Mutating a nanobody against an Lrp/AsnC family transcriptional regulator

The target, an Lrp/AsnC family regulator from the Stenosarchaea group, is represented by this sequence: MTVAYVLCVVSSGTEKETLDKLSQYDGVTDSFIVYGEYDIVLKIEVDSTDELRKFMTDVVRNIPAIERTTTLITI

The binder, a nanobody of 122 residues, starts as: QVQLVESGGGSVQPGESLRLSCQASGRIDSLNAVAWYRQAPGKQRELVARIKRSGSLEYGDSAWGRFTISRDNTRNTVYLQMTSLNVEDTAVYYCNGFLTSGRVSPDETDYWGRGTQVTVSS

Computed backbone of the complex, before any changes:
């Protein structure tokens, strides 16, 4: 079990739609729209760091509204 | 393939309640998430409520405090209990099923019902 937090910057006005899309996944256990440098925070629980990498490359990168991400993996 | 069929819509007066049902052709507990969305004339479709396979619940801004989503696996059905209805709740309500093969797998499939009309008027 790997726990990570993914911080997203999204296009203006796309926060709710983007959160809605990402919150449907079983591994996204919490998701929030936030104020500050970032717009969205995701808590992600996956079985491996490889599964997280695939999520970032195959799901997150394919969402045009997401402009930038920062990933924090817990130890 | 999963087919989703909504029922329970209709016309009611402000302040009344309705219970919508979404029945699945396959096992409803095999879906990663089941959700209710609604679309009023001239507006974009919006999330009303979601129940995930884990049992986790999410409510859209429009549902806050008034609507409850629940799942009955034995009847293969997800419900939306709506209370304190007002005119702004008039919309077509759609059931959505979300399916992936893993926790965050990119092989997602969305299943949509045809919708059920809810009309709130005096």
């Amino acid at each position: 079990m790997t726990v990570a937090y993914v911080l997203c910057v999204v296009s203006s006005g796309t926060e709710k739609e983007t959160l809605d899309k990402l919150s449907q996944y079983d591994g996204v256990t919490d998701s929030f729209i936030v104020y500050g440098e970032y717009d969205i925070v995701l808590k992600i629980e996956v079985d491996s760091t490889d599964e997280l990498r695939k999520f970032m490359t195959d799901v997150v990168r394919n969402i045009p509204a997401i402009e930038r991400t920062t990933t924090l993996i817990t130890i | 393939q999963v087919q989703l069929v909504e029922s329970g819509g209709g016309s009611v007066q402000p302040g009344e309640s309705l219970r919508l049902s979404c029945q699945a052709s396959g096992r409803i507990d095999s879906l990663n998430a089941v959700a209710w969305y609604r679309q009023a004339p001239g507006k974009q479709r919006e999330l009303v409520a979601r129940i995930k396979r884990s049992g986790s619940l999410e409510y859209g801004d429009s549902a806050w405090g008034r609507f409850t989503i629940s799942r009955d696996n034995t009847r293969n059905t997800v419900y939306l209990q709506m209370t304190s209805l007002n005119v702004e709740d008039t919309a077509v309500y759609y059931c959505n099923g979300f399916l992936t093969s893993g926790r965050v797998s990119p092989d997602e499939t969305d299943y949509w019902g045809r919708g059920t009309q809810v009309t709130v008027s005096s």

The site centres on a target loop, Y25 to V28. Before it comes a helix bearing K16, L19, D20, S23 and Q24. Nearby lie M1, a strand ending at V46, the loop residue D47, and a helical stretch bearing E51, F55, D58 and V59. The surface is thus largely acidic, with hydrophobic patches. Residues are numbered sequentially along each chain, not by an antibody scheme. All structures and binding effects here come from computation, not measurement.

The first mutant is E108A. In the starting design, E108 of the binder's CDR3 hydrogen bonds to target Y25. Per the model, binding improves. The alanine only grazes Y25, so the hydrogen bond appears dispensable, and removing a negative charge near an acidic surface may more than repay its loss. E108A is carried forward.

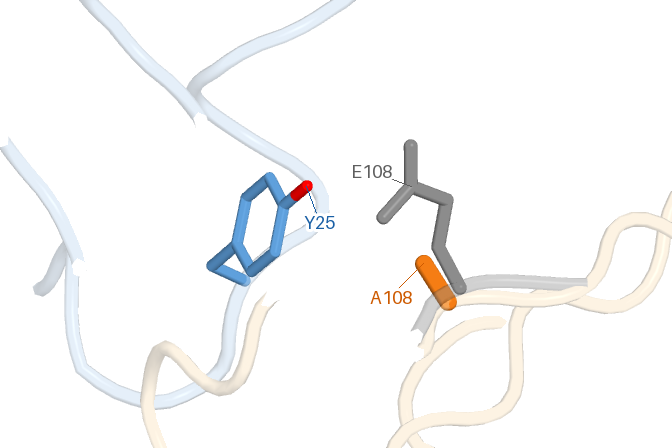
E108A beside target Y25, with the old side chain in gray, the new one in orange and target residues in blue. Throughout, dashed lines are the polar contacts of just the one model drawn; only those that persist from model to model count as bonds in the text.

F98M/R103Y changes two CDR3 residues. F98 packs against target Q24 and Y25. R103 rests on target M1 and G27, forms a salt bridge with D47, and makes backbone-to-backbone hydrogen bonds with D26 and G27. This mutant is predicted to bind far more loosely than the best design so far. The model cannot place it reliably, and either the lost ring or the replaced arginine could be responsible.

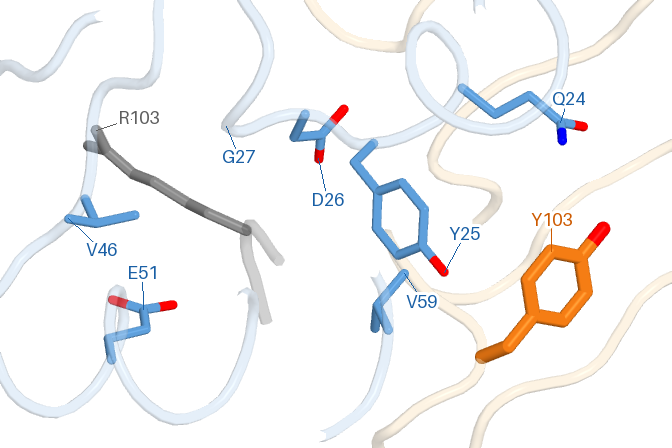
R103Y, laid onto the earlier design's pose, with target residues including D26, G27, V46 and E51.

In N32S/E58M, the CDR1 asparagine being replaced packs on target D26 and hydrogen bonds to it, while the CDR2 glutamate hydrogen bonds to target S23. The calculation suggests better binding. S32 keeps the bond to D26 with a smaller side chain, and M58 packs on target L19. Elsewhere, binder R103 gains contact with target V46, and the backbone of binder V104 bonds to target E51. Trading an acid for a hydrophobic contact plausibly helps, though the two mutations cannot be credited separately. Both join E108A in the best design so far.

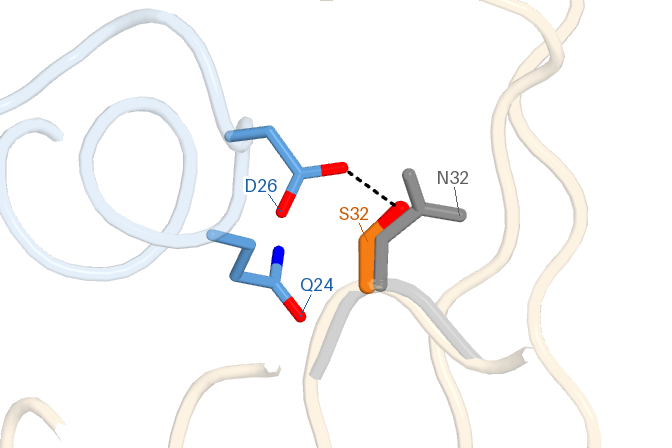
N32S with target Q24 and D26.

R103Q/P106Y alters the arginine, which now also makes a backbone hydrogen bond to target E51, and a CDR3 proline that packs on target D58. Predicted affinity falls sharply, and no dependable complex emerges. Glutamine cannot form the salt bridge to target D47, and tyrosine is much larger and less constraining than proline, but their effects are confounded.

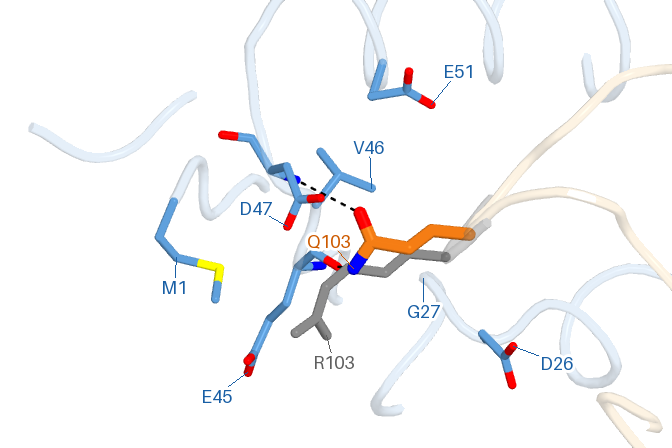
R103Q among target M1, D26, G27, V46, D47 and E51.

R103E, on its own, reverses the charge of the residue that pairs with target D47. Modelled binding drops far below that of the best design so far, with no trustworthy pose. The likely cause is repulsion, since a carboxylate here would sit among the target's D26, E45, D47 and E51.

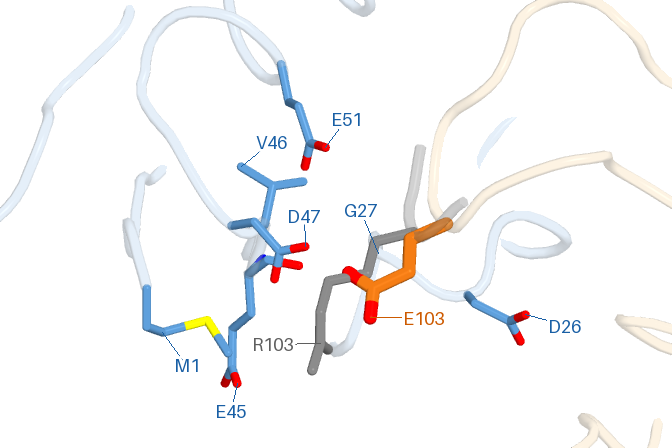
R103E with target residues including D26, E45, D47 and E51.

S32R/P106Y replaces the binder serine that hydrogen bonds to target D26 and the proline that lies against target D58. The pair is expected to bind much more loosely, and its position on the target is uncertain. An arginine near an aspartate looks attractive, but it needs room, as does the tyrosine. Either might crowd the interface.

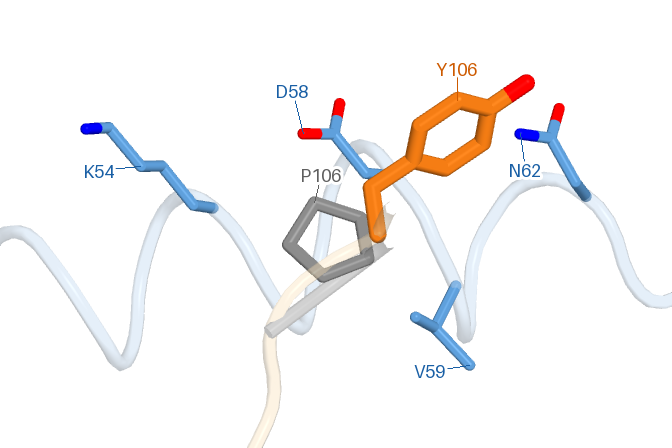
P106Y with target K54, D58, V59 and N62.

F98I exchanges the binder's ring against target Q24 and Y25 for a branched aliphatic side chain. The calculation points to much poorer binding and yields no convincing arrangement of the two proteins. Because this mutation stands alone, it suggests that hydrophobicity is not enough at position 98. The flat shape and reach of phenylalanine probably matter.

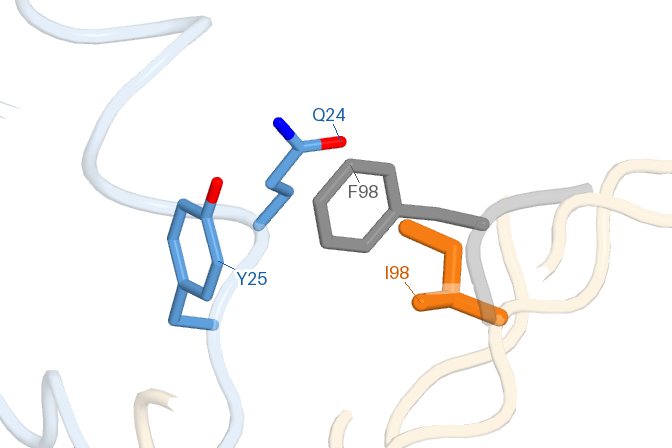
F98I with target Q24 and Y25.

R103L puts a hydrophobic residue in place of the arginine that touches target M1, G27 and V46 and pairs with D47. Predicted affinity roughly matches that of the best design so far. Leucine loses the salt bridge and the M1 contact, but packs on target D26, G27 and V46 and preserves the backbone hydrogen bonds to D26, G27 and E51. A positive charge therefore seems optional, provided the side chain fits and the backbone stays seated. With no gain from the change, R103 remains.

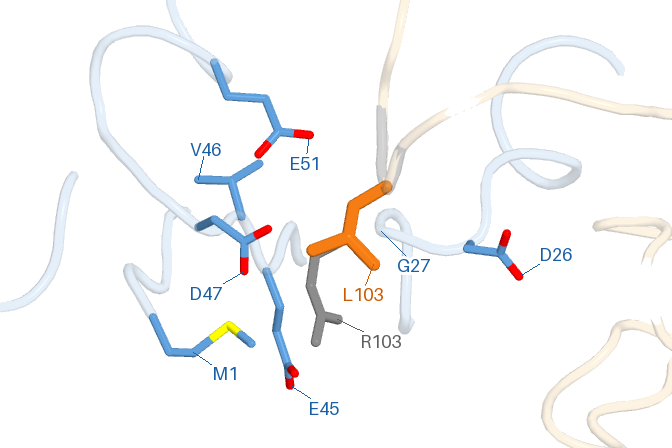
R103L among target M1, D26, G27, V46, D47 and E51.

R50L/P106V removes a CDR2 arginine that forms a salt bridge with target D20, hydrogen bonds to S23 and packs on Q24, together with the proline beside target D58. Per the model, binding weakens. L50 merely brushes target Q24, and the salt bridge from binder D61 to target K16 also disappears. V106 touches target D58 and V59, while binder A33 and M58 gain contacts with target Q24 and S23, respectively. The extra packing apparently fails to make up for the lost polar bonds, although losing the proline may also cost something.

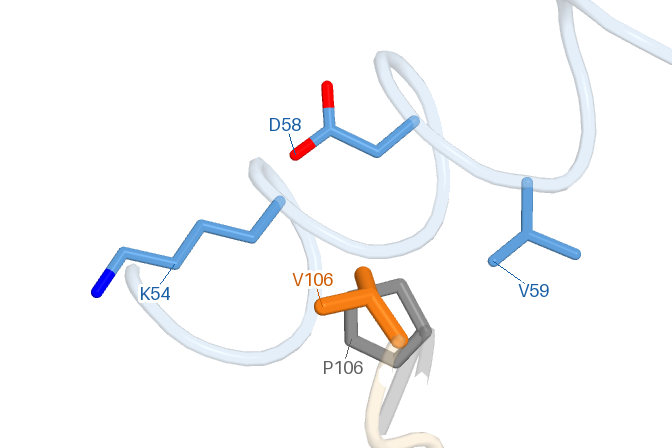
P106V with target K54, D58 and V59.

S32G/R103Y takes away the binder hydroxyl that bonds to target D26 and the arginine that reaches target D47. The mutant is predicted to bind far more loosely, and the model settles on no clear pose. Both mutants containing Y103 fare badly, which hints that its ring fits poorly, but neither isolates it. Here glycine also gives up a hydrogen bond and may loosen CDR1.

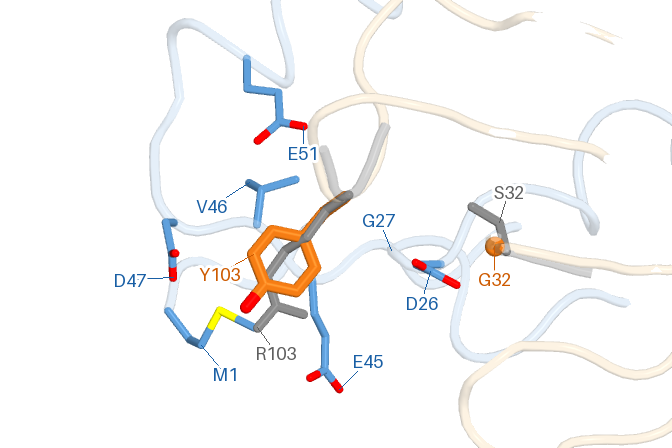
R103Y, from the S32G/R103Y mutant, with target residues including D26, G27, V46 and D47.

K52N/F98R involves the CDR2 lysine that hydrogen bonds to the target backbone at S23, Y25 and V28, and the phenylalanine on target Q24 and Y25. The calculation suggests much poorer binding, without a reliable complex. Lysine's amino group is well suited to a cluster of backbone carbonyls, which the shorter asparagine probably cannot reach. However, F98I shows that losing the ring can be enough to produce such a result.

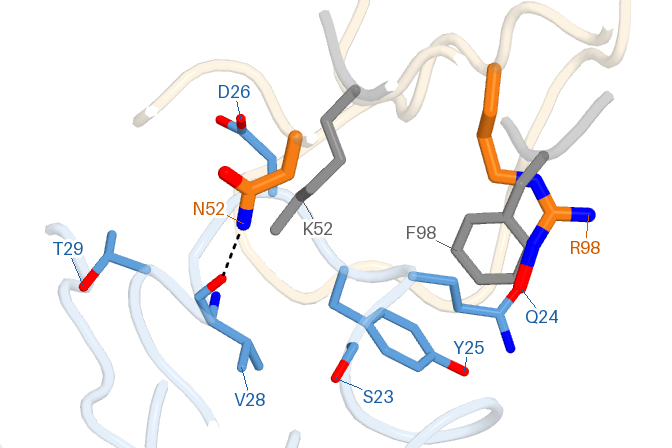
K52N/F98R with target S23, Q24, Y25, D26, V28 and T29.

A33S/R50K changes a CDR1 alanine in marginal contact with target Q24 and the arginine that engages target D20, S23 and Q24. Predicted affinity rises above that of the best design so far. K50 keeps the salt bridge to D20 and the bond to S23, and it gives up packing on Q24 while adding a hydrogen bond to the D20 backbone. S33, like the alanine, hardly meets Q24. The contacts point to lysine as the likelier contributor, but neither mutation is tested alone. Both are carried forward.

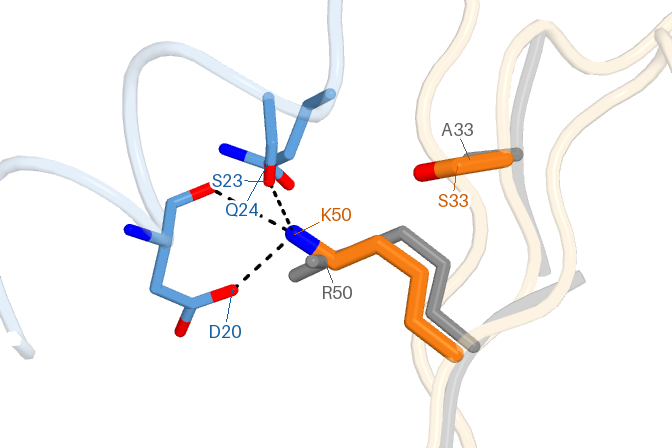
A33S/R50K with target D20, S23 and Q24.

R53K/R103P replaces two binder arginines, one in CDR2 paired with target D26 and one in CDR3 paired with target D47. Modelled binding declines. K53 retains its salt bridge and packs on D26, whereas P103 keeps only a backbone hydrogen bond with target G27. Proline has no amide hydrogen to donate and restricts the backbone, so it is the more probable cause. The comparison with leucine, which preserves the backbone bonds, supports this reading.

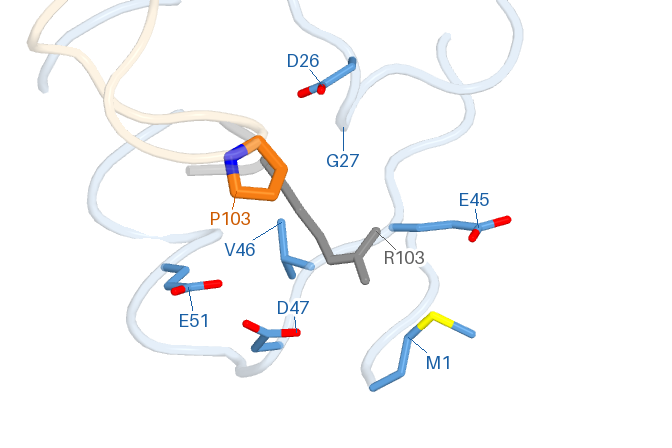
R103P among target M1, D26, G27, V46, D47 and E51.

S33L/R53N enlarges the binder residue at the edge of target Q24 and neutralizes the one that forms a salt bridge with target D26. This mutant is expected to bind much more loosely and cannot be placed with confidence. Leucine may be too bulky where alanine and serine fit, or the loss of charge beside D26 may be to blame.

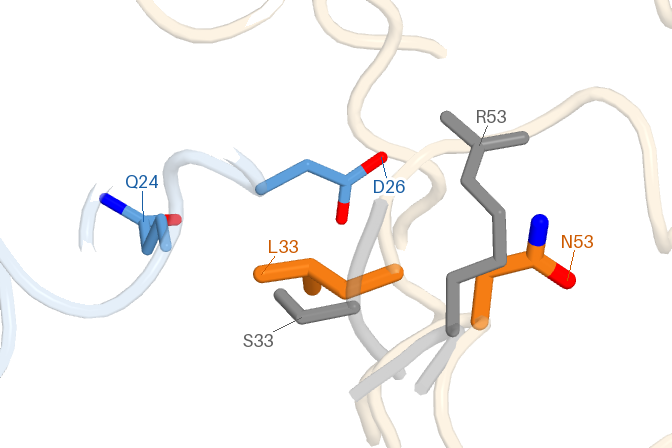
S33L/R53N with target Q24 and D26.

S32K substitutes a long, positive side chain for the serine that hydrogen bonds to target D26. The calculation indicates far poorer binding and offers no credible pose. Complementary charge is evidently insufficient. Binder R53 already pairs with D26, and a lysine at 32 may crowd or repel it, an explanation that would also fit the earlier arginine at this position.

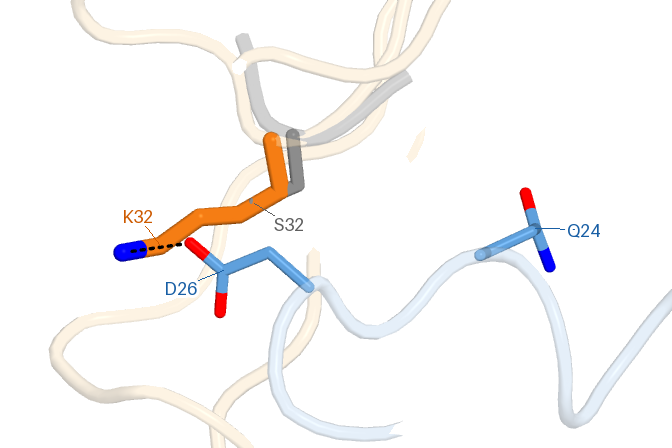
S32K with target Q24 and D26.

F98H/R103D changes the binder's ring on target Q24 and Y25 along with the arginine next to target D47. Predicted affinity is greatly reduced, and the binding mode is unresolved. Histidine is smaller and more polar than phenylalanine, while aspartate presumably meets the same repulsion as glutamate at 103. Either could account for the loss.

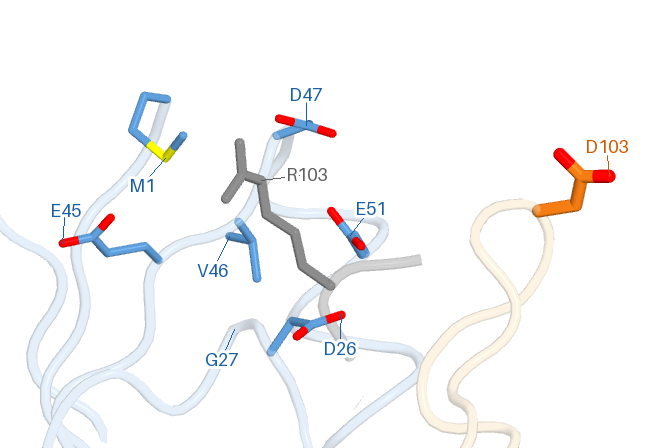
R103D, laid onto the earlier design's pose, with target residues including D26, E45, D47 and E51.

S32T/D110S adds a methyl group to the serine that bonds to target D26 and removes a CDR3 aspartate that lightly touches target Q24. Per the model, binding goes down. T32 packs on target Y25 and D26 but lacks the hydrogen bond, and S110 has no consistent contact with the target. Branching may turn the threonine hydroxyl away from D26, though an effect of D110S on the CDR3 loop cannot be excluded.

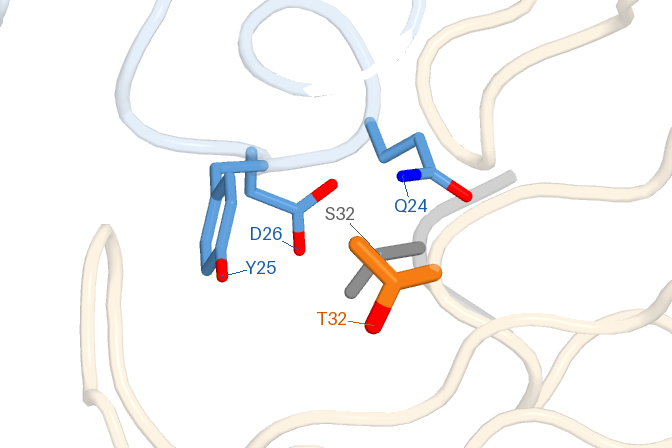
S32T with target Q24, Y25 and D26.

P106M replaces the proline on target D58 with a long, flexible side chain. The mutant is predicted to bind far more loosely. Methionine still packs on D58, but binder R103 loses its contact with target M1 and its backbone bond to E51. This suggests that proline helps hold CDR3 in shape, consistent with the poorer results for mutants carrying tyrosine or valine here.

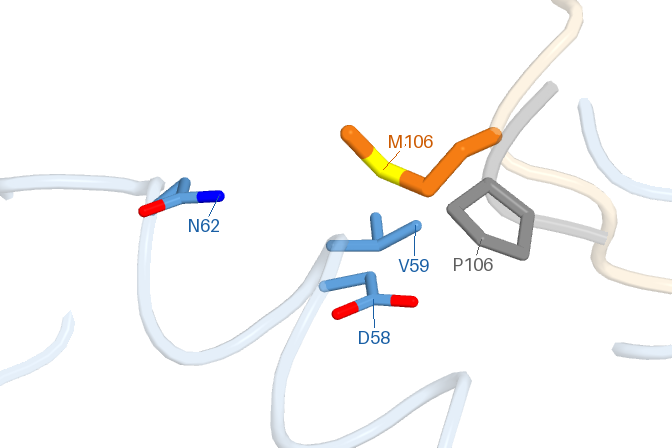
P106M with target D58, V59 and N62.

The best design overall is N32S/A33S/R50K/E58M/E108A, which has a confidently modelled interface and is predicted to bind far better than the start. Its sequence is: QVQLVESGGGSVQPGESLRLSCQASGRIDSLSSVAWYRQAPGKQRELVAKIKRSGSLMYGDSAWGRFTISRDNTRNTVYLQMTSLNVEDTAVYYCNGFLTSGRVSPDATDYWGRGTQVTVSS

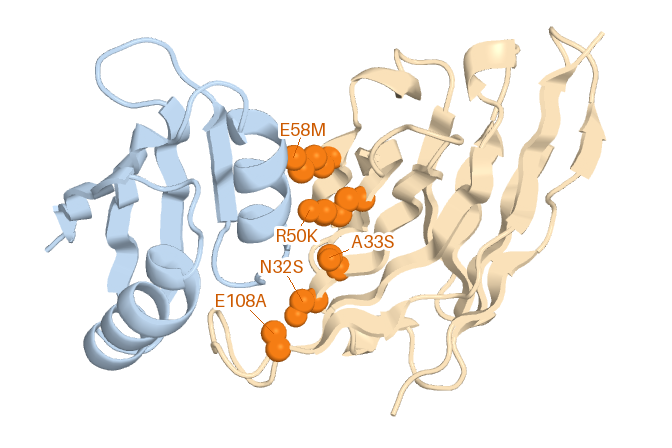
The whole final complex, with the target in pale blue, the binder in pale orange and side chains that differ from the start as orange spheres.

Against this target, the predictions favor a binder that surrounds the Y25 to V28 loop. They favor phenylalanine at binder position 98 against target Q24 and Y25, a small serine at 32 bonded to target D26, and a positive residue at 53 to pair with that same aspartate. Binder K52 bonds to the target backbone, though its contribution is never isolated. Along the adjoining helix, the preferred design has lysine at 50 for target D20 and S23, methionine at 58 on target L19, and a small residue at 33. Its framework adds Y37 and L47 against target D20, and D61 against target K16, none of them varied here.

In CDR3, the predictions favor arginine or leucine at 103 with its backbone hydrogen bonds intact, proline at 106, and alanine over glutamate at 108. Binder V104, also unvaried, covers target G27, V46, E51 and F55. They disfavor an acid, and probably proline, at 103, long positive side chains at 32, and replacement of F98 or P106. Although the target is acidic, positive charge appears useful only where the side chain has room to reach a partner.